The binder covers a stretch of beta strands and neighbouring loops on the ligand-binding domain of Ephrin type-B receptor 3 from Xenopus laevis. This surface mixes charged, polar and hydrophobic side chains, and facing it is a helical minibinder of 94 residues.

Target sequence: EETLMDTKWTTSELAWVAYPDSGWEEVSGYDEASNPIRTYQVCNVRDSNQNNWLRTQFIPRQDVQRVYVELKFTVRDCNSLPNLRGSCKETFNFFYYESDSDSASADSPFWMENPYIKVDTIAPDESFSRRDSGRVNTKIRSFGPISRAGFYLAFQDLGACVSLISVRVFFKKCPRTTA

Starting binder: SERRIRRLIRRLRRILRRHGGRFRRLEEYAYRKLSDRASLREFARRGGDDGDDLLRHLLHESGVDVFDLYYYMSKEERREILRILRRILRAARR

Backbone model:
């Protein structure tokens, strides 16, 4: 394994792009080993019509064709939240977007599937749902083949209460050591 | 200055008291921690002027769940808390 990006590499602001600004917020937190880390949080479960997007910085491809992403996160159990009126969700969506340059902005590309390519819907481990609603989940997903100069990752919340604790992006090499 | 820090602590406490005692442990712990000059200087030395890190510490030590802030407080209140904490840290470095 070789890591292209890991949110645990820094204790300074990640400064990812969120749209709208009423959605995802960057928050300082602790990882499982009590190290300070930067996280993203959203919990608009009492509001309707949620479509909250979060996009990483540009990640250079470095000649890889298949990318692996490790997500560590928590999701609140909707039944543990009082006075819900709308659809409370317990999942969020994971996307990527390839680009030949670091050209994405708050207005481009549009915040939607196509041009963003959906990787998966991310859900907490069902075997721990009720008593472990605050428990850290780890999920690994991959995508490819990719061929552009680099890519962005993106996350979409449709009305869940989510803490995205860390994101690690890596690839797997054929085992051939160089001196 | 000490006078500015005391004013900022009072503002923080007013915000935390708005929510029916939900944040009492945080308010009480923050009052003690931020009023203790030695503790405040030590935190400022380590964390620079990052109010986020101070808030994380205050939540952790008081046992208040960060999701409660996001569930019960408005975004404006959370932003104001962070601004207050940043100002306290900057004042403590001087």
């Amino acid at each position: 394994e070789e890591t292209l990006m890991d949110t645990k590499w820094t204790t300074s602001e990640l400064a990812w792009v969120a749209y709208p600004d009423s959605g995802w917020e960057e928050v300082s937190g602790y990882d499982e080993a009590s190290n300070p880390i930067r996280t993203y949080q959203v919990c608009n479960v009492r509001d309707s019509n949620q479509n909250n997007w979060l996009r990483t910085q540009f990640i250079p491809r470095q000649d890889v064709q298949r990318v692996y992403v490790e997500l560590k996160f928590t999701v609140r159990d909707c039944n543990s939240l009082p006075n819900l009126r709308g659809s409370c969700k317990e999942t969020f969506n994971f996307f990527y977007y390839e680009s030949d340059s670091d050209s994405a902005s708050a207005d481009s590309p549009f915040w939607m599937e196509n041009p963003y390519i959906k990787v998966d819907t991310i859900a907490p481990d069902e075997s721990f749902s009720r008593r472990d609603s605050g428990r850290v989940n780890t999920k690994i997903r991959s995508f490819g083949p990719i061929s552009r100069a680099g890519f962005y990752l993106a996350f979409q919340d449709l009305g869940a209460c989510v803490s995205l604790i860390s994101v690690r992006v890596f690839f797997k090499k054929c085992p051939r050591t160089t001196a | 200055s000490e006078r500015r820090i005391r004013r900022l602590i009072r503002r923080l406490r007013r915000i935390l008291r708005r929510h029916g005692g939900r944040f009492r442990r945080l308010e009480e712990y923050a009052y003690r921690k931020l009023s203790d000059r030695a503790s405040l200087r030590e935190f400022a030395r380590r964390g620079g002027d990052d109010g986020d890190d101070l808030l994380r510490h205050l939540l952790h030590e008081s046992g208040v769940d960060v999701f409660d802030l996001y569930y019960y407080m408005s975004k404006e209140e959370r932003r104001e808390i962070l601004r207050i904490l940043r100002r306290i840290l900057r004042a403590a470095r001087r």

Every structure and every effect on binding described here comes from computation, and none has been measured. Each mutant is compared with the current lead, the best design up to that point.

## Mutant 1: D52→S, D53→R

Adjacent aspartates on binder helix 4 become serine and arginine. Their original contacts are unknown, because the starting design cannot be placed reliably on the target. The modelled interaction gets weaker. The mutant's placement is also uncertain, so no contact explains the loss.

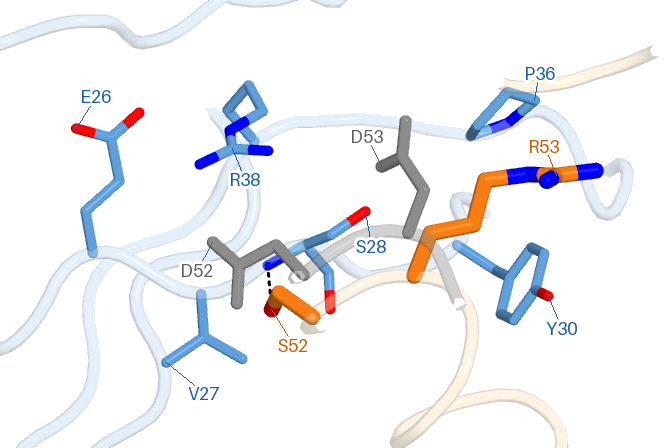
D52→S and D53→R, with old side chains in grey, new ones in orange and target residues, including V27, S28 and R38, in blue. These views use one predicted model apiece and draw its polar contacts as dashes; only those that persist from model to model count as bonds in the text.

## Mutant 2: F67→Y, Y72→D

On helix 5, one aromatic ring gains a hydroxyl and another gives way to an acid, neither having known contacts beforehand. The result is a weaker modelled interaction. With no dependable structure of the complex, neither swap can be singled out.

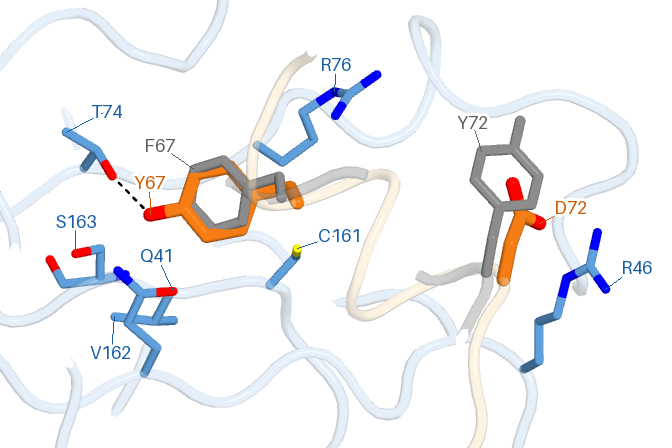
F67→Y and Y72→D near target R46, R76 and V162.

## Mutant 3: D52→S, D53→A

The helix 4 aspartates, their partners still unknown, are replaced with small neutral residues. The modelled interaction stays about the same, and the binder still has no clear position. Only residue 53 differs from mutant 1, which suggests that alanine is easier to accommodate there than a long, positive arginine.

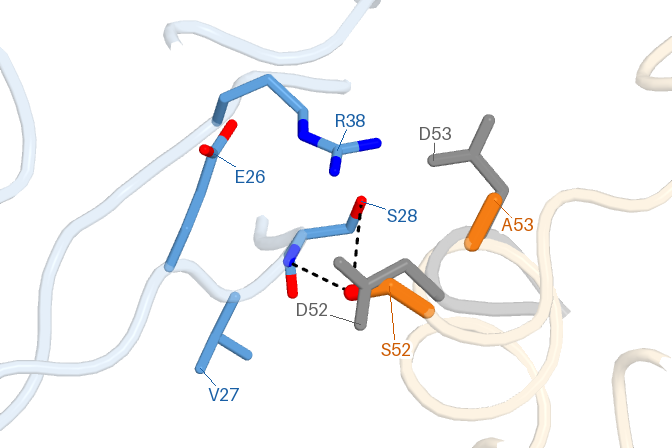
D52→S and D53→A beside target E26, V27, S28 and R38.

## Mutant 4: H57→V, Y70→E

Valine replaces a histidine on helix 4, and glutamate replaces a tyrosine on helix 5. Neither old residue can be assigned a partner. Together the swaps weaken the modelled interaction, and the binding geometry remains too uncertain to say why.

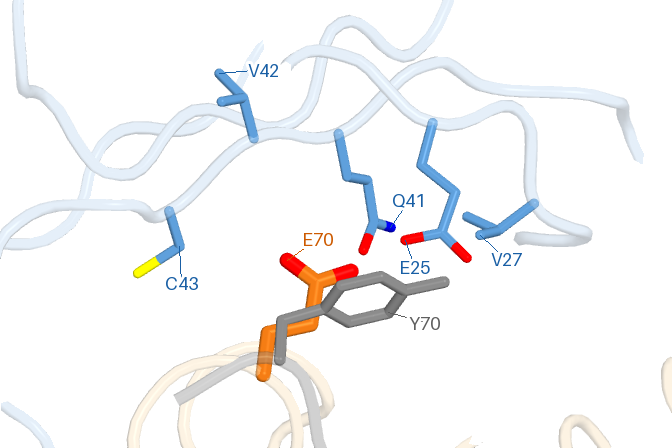
Y70→E with target E25, Q41 and C43.

## Mutant 5: K75→R

A helix 6 lysine with no established contacts becomes arginine, keeping its positive charge. The modelled interaction is essentially unchanged, so the starting design remains the current lead.

The arginine forms a salt bridge with target E25, rests against target S22 and hydrogen bonds to the backbone of target D21. The charges match well, yet these contacts apparently add little by themselves.

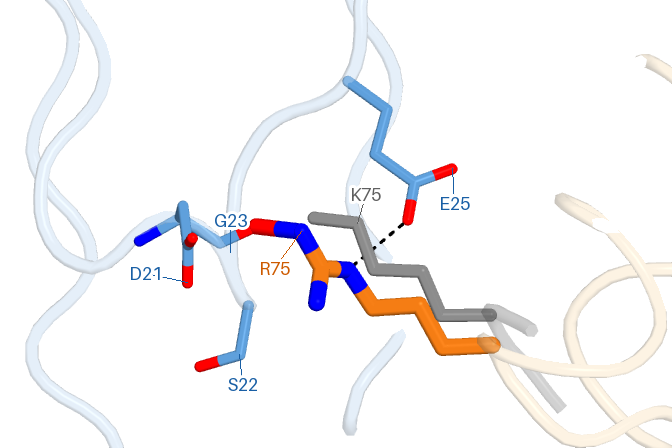
K75→R near target D21, S22 and E25.

## Mutant 6: R56→A, V66→I, K75→R

The same arginine swap now comes with a much shorter side chain on helix 4 and a slightly longer one on helix 5. What the old residues touch is again unknown. The modelled interaction gets far stronger, and all three swaps enter the current lead.

Binder A56 sits against target S28, I66 meets target Q41, and R75 pairs with target E25. Since K75→R does little alone, the gain probably needs one or both of the others. Removing a bulky arginine may let helix 4 approach the strands, and isoleucine may fill more space, but their effects cannot be separated.

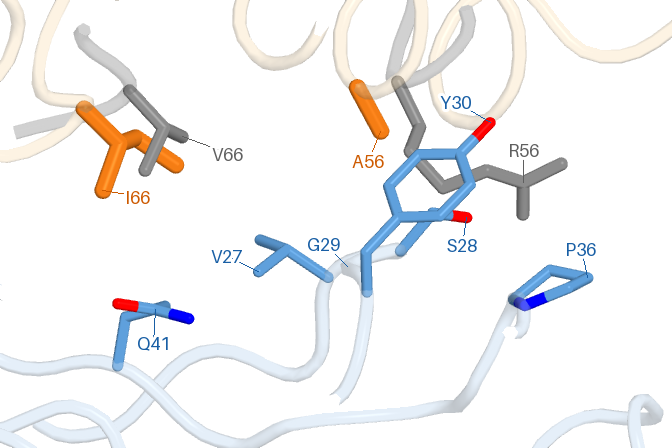
R56→A and V66→I facing target V27, S28, Y30 and Q41.

## Mutant 7: G51→A, D52→S

On helix 4, G51 has no lasting contact with the target. Its neighbour D52 lies against target V27 and S28, hydrogen bonds to that serine's side chain and backbone, and forms a salt bridge with target R38. Swapping both makes little difference to the modelled interaction.

A51 remains out of contact, while S52 keeps the hydrogen bonds. Binder D50 takes over the salt bridge, which may cushion the change.

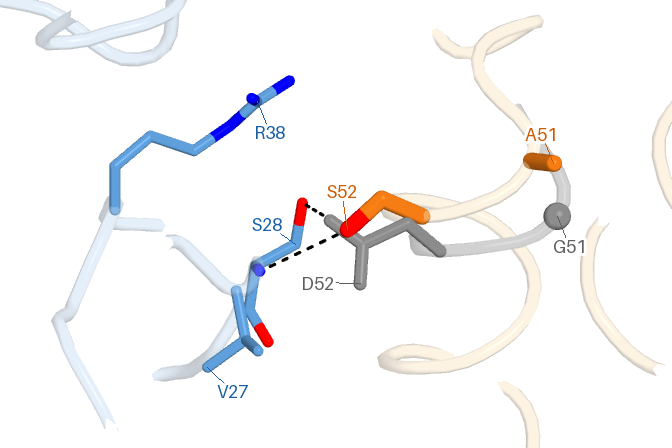
G51→A and D52→S with target V27, S28 and R38.

## Mutant 8: F67→Y

This swap adds a hydroxyl to a helix 5 ring nestled among target C43, R76, C161, V162 and S163. The modelled interaction weakens.

The tyrosine hydrogen bonds to target T74 and the backbone of S163, but leaves C43 and V162. Binder Y70 also loses target Q41. Accommodating the hydroxyl probably shifts the ring, costing more in hydrophobic fit than the hydrogen bonds repay.

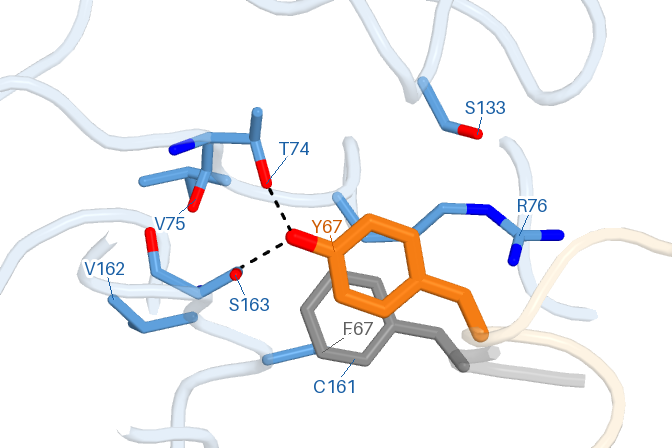
F67→Y among target T74, R76, V162 and S163.

## Mutant 9: D53→A, F67→L

Here the same phenylalanine becomes leucine, while binder D53, which hydrogen bonds to target S28, becomes alanine. A much stronger modelled interaction makes this the current lead, with both swaps carried forward.

A53 only grazes target S28, and L67 stays with target R76, C161, V162 and S163. Nearby, binder I66 reaches target V27, and binder Y71 replaces Y70 against target C43. The smaller leucine may let helix 5 settle more snugly, while alanine may spare the cost of drawing a charge out of water. Neither swap is tested alone, so the credit stays with the pair.

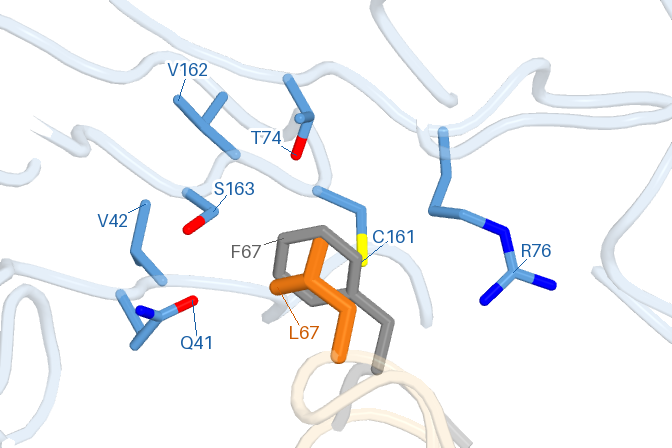
F67→L among target R76, C161, V162 and S163.

## Mutant 10: H57→M, H60→L, D68→Y

On helix 4, H57 brushes target Y30, while H60 leans on target Y30 and S34 and hydrogen bonds to the latter. On helix 5, D68 forms a salt bridge with target R76. With all three replaced, the modelled interaction is weaker.

M57 gains contact with target Y30, but L60 scarcely reaches it. Y68 lies against target R76 and L81, hydrogen bonding to the arginine without a complementary charge. Binder D52 also loses its hydrogen bonds to target S28. The added packing seems a poor exchange for these polar contacts.

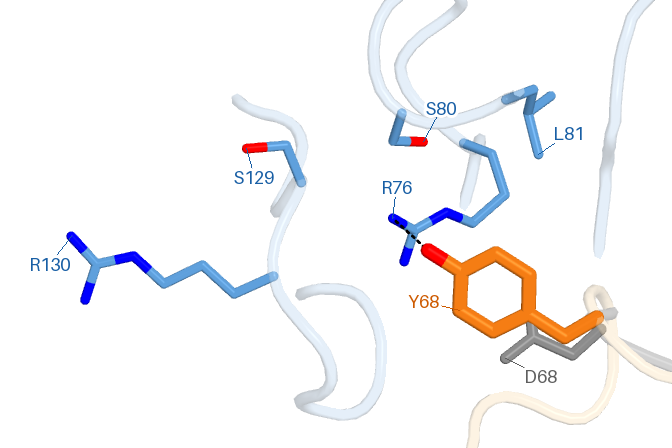
D68→Y beside target R76 and L81.

## Mutant 11: G47→Y

A binder loop glycine with no persistent target contact becomes tyrosine. The modelled interaction holds roughly steady, and the swap is dropped. The new side chain hydrogen bonds to target Y30, but such a bond from a loop may be worth little more than one to water.

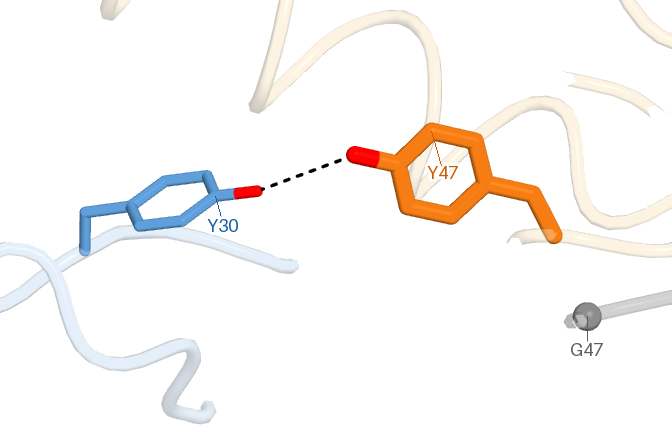
G47→Y and target Y30.

## Mutant 12: A56→M

The helix 4 alanine, tucked against target S28 and Y30, becomes a long, flexible methionine. The modelled interaction gets slightly weaker.

M56 reaches target V27 and I37 instead. Binder D52 loses its salt bridge with target R38, and binder H60 parts from target Y30. The extra bulk probably nudges the helix out of its preferred position.

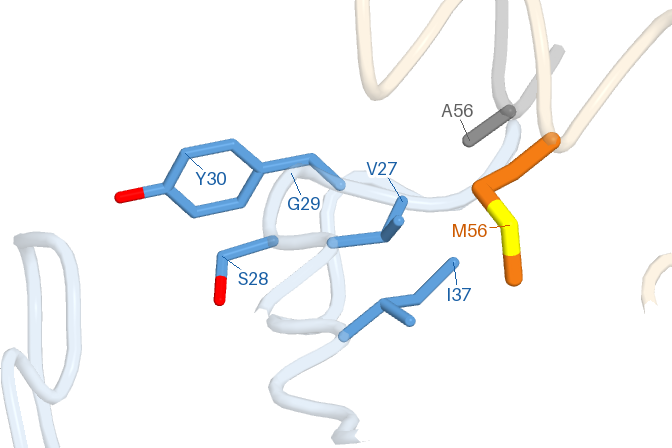
A56→M with target V27, S28, Y30 and I37.

## Mutant 13: A56→V, Y70→I

That alanine now becomes valine. Isoleucine also replaces binder Y70, which lies across target E25 and Q41 and hydrogen bonds to the glutamate. This leaves the modelled interaction far weaker.

V56 contacts target S28, G29 and Y30, while I70 touches target Q41 and C43 but loses E25. Binder I66 comes away from target V27 and Q41, and binder H60 loses its hydrogen bond. Both new residues branch close to the backbone, which helices tend to disfavour, so either could be disturbing the fit.

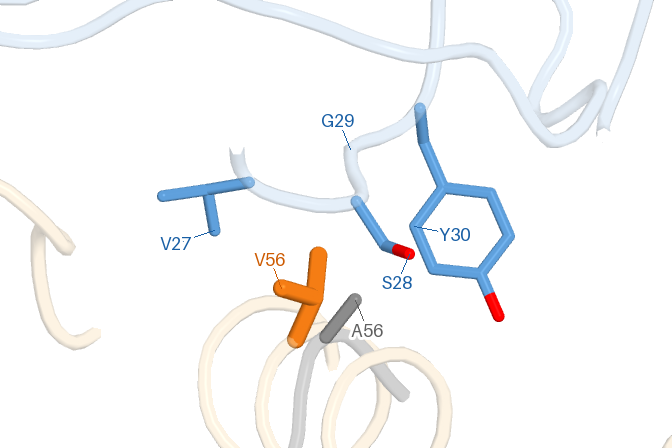
A56→V facing target S28, G29 and Y30.

## Mutant 14: A53→Y, H60→Y

Tyrosines replace binder A53, which just skims target S28, and binder H60, the partner of target Y30 and S34. The modelled interaction loses strength.

Y53 extends to target T11, S28 and P36, and Y60 keeps a hydrogen bond to target S34 without the histidine's packing. Binder D52 and I66 both lose target V27, suggesting that the larger rings displace useful contacts elsewhere.

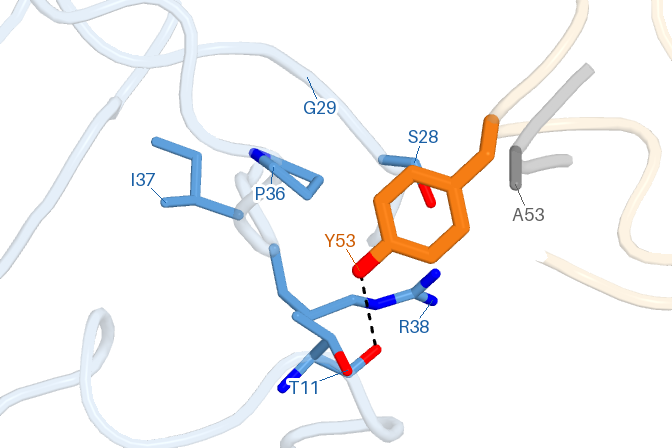
A53→Y near target T11, S28 and P36.

## Mutant 15: D52→S, H60→K, Y70→F

Binder D52 engages target V27, S28 and R38, H60 meets target Y30 and S34, and Y70 spans target E25 and Q41. After the swaps, the modelled interaction is about as strong as before, and the current lead stands.

S52 retains the hydrogen bonds to target S28, while K60 and F70 preserve their predecessors' packing. The salt bridge from position 52 and the hydrogen bonds from 60 and 70 disappear, so these may matter less than the contacts that survive.

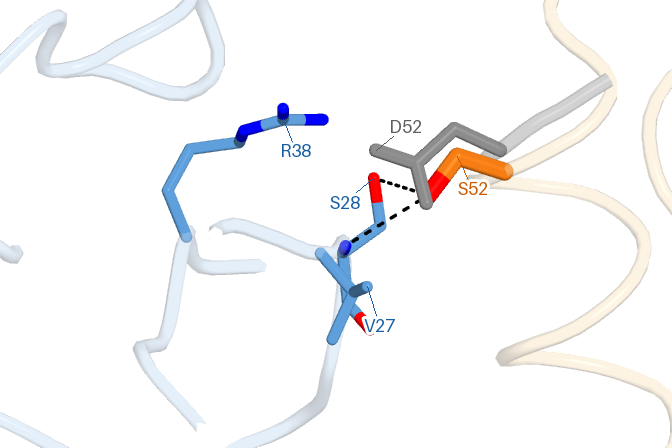
D52→S beside target V27, S28 and R38.

## Mutant 16: Y71→F

This helix 5 tyrosine sits among target C43, V45, R46, L81, P82 and L84, hydrogen bonding to the backbone of P82. Removing its hydroxyl makes the modelled interaction slightly stronger, and the swap joins the current lead.

Phenylalanine keeps the same neighbours, and its backbone hydrogen bonds to target R46. This largely hydrophobic pocket probably suits a plain ring a little better, even at the price of the old hydrogen bond.

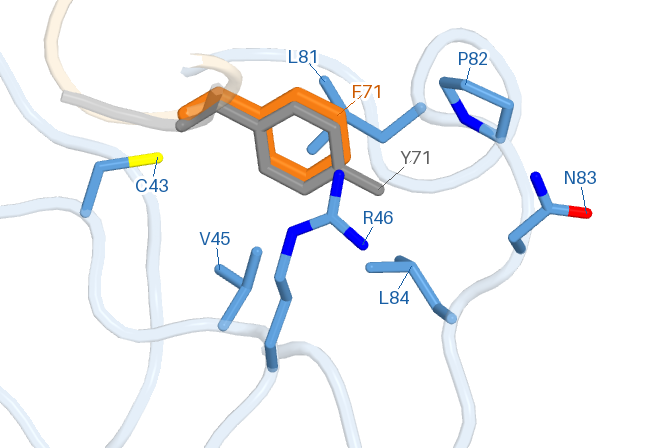
Y71→F among target C43, V45, R46, L81, P82 and L84.

## Mutant 17: D65→E, R75→N

Binder loop residue D65 forms a salt bridge with target R76, while binder R75 makes only glancing contact with target D21, S22 and E25. The modelled interaction hardly changes, and neither swap is kept.

E65 maintains the salt bridge, and N75 has no consistent partner. Either acid seems to serve at 65, and the arginine at 75 appears to contribute little.

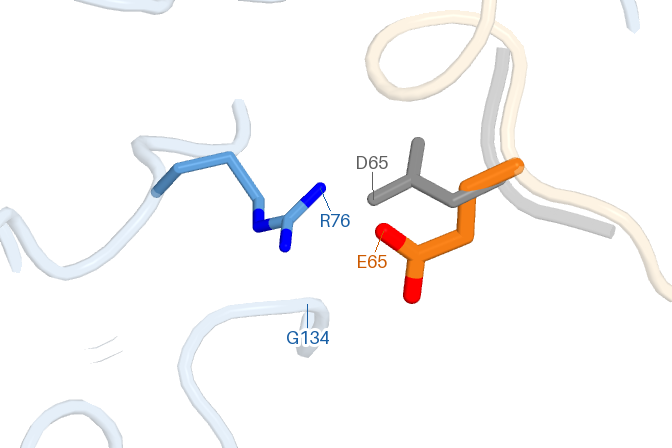
D65→E near target R76 and G134.

## What this target wants

The best design overall is mutant 16, which carries D53→A, R56→A, V66→I, F67→L, Y71→F and K75→R. Its modelled interaction is far stronger than that of the starting design, and its interface is predicted with confidence.

Final binder: SERRIRRLIRRLRRILRRHGGRFRRLEEYAYRKLSDRASLREFARRGGDDGDALLAHLLHESGVDILDLYFYMSREERREILRILRRILRAARR

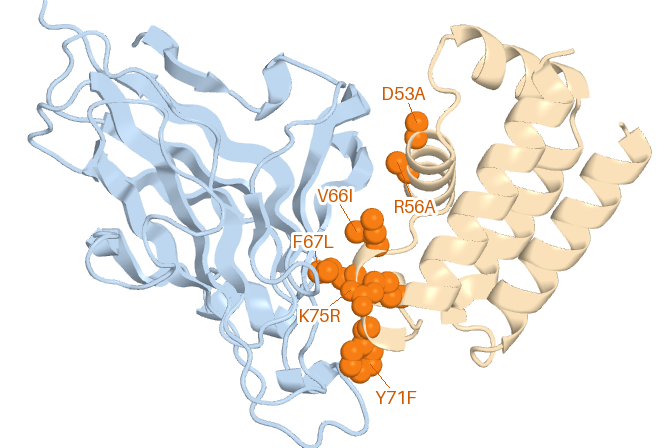
The final complex, with the target in pale blue, the binder in pale orange and side chains that differ from the start as orange spheres.

The predictions favour a hydrophobic face on binder helix 5. Isoleucine at 66 meets target V27 and Q41, leucine at 67 fits beside target C161 and V162, an aromatic ring at 70 covers target E25 and Q41, and phenylalanine at 71 fills the pocket around target V45, L81 and L84. Complementary charges border this face, with binder acids at 65 and 68 pairing with target R76, and binder R78 with target E25.

Along helix 4, the predictions favour alanines at 53 and 56, a short side chain at 52 that hydrogen bonds to target S28, and a residue at 60, such as histidine, that rests against target Y30 and S34. They count against extra bulk at 53 or 56, tyrosine at 67 and combinations that remove the ring at 70. New hydrogen bonds bring no predicted benefit here when they come at the expense of the existing fit.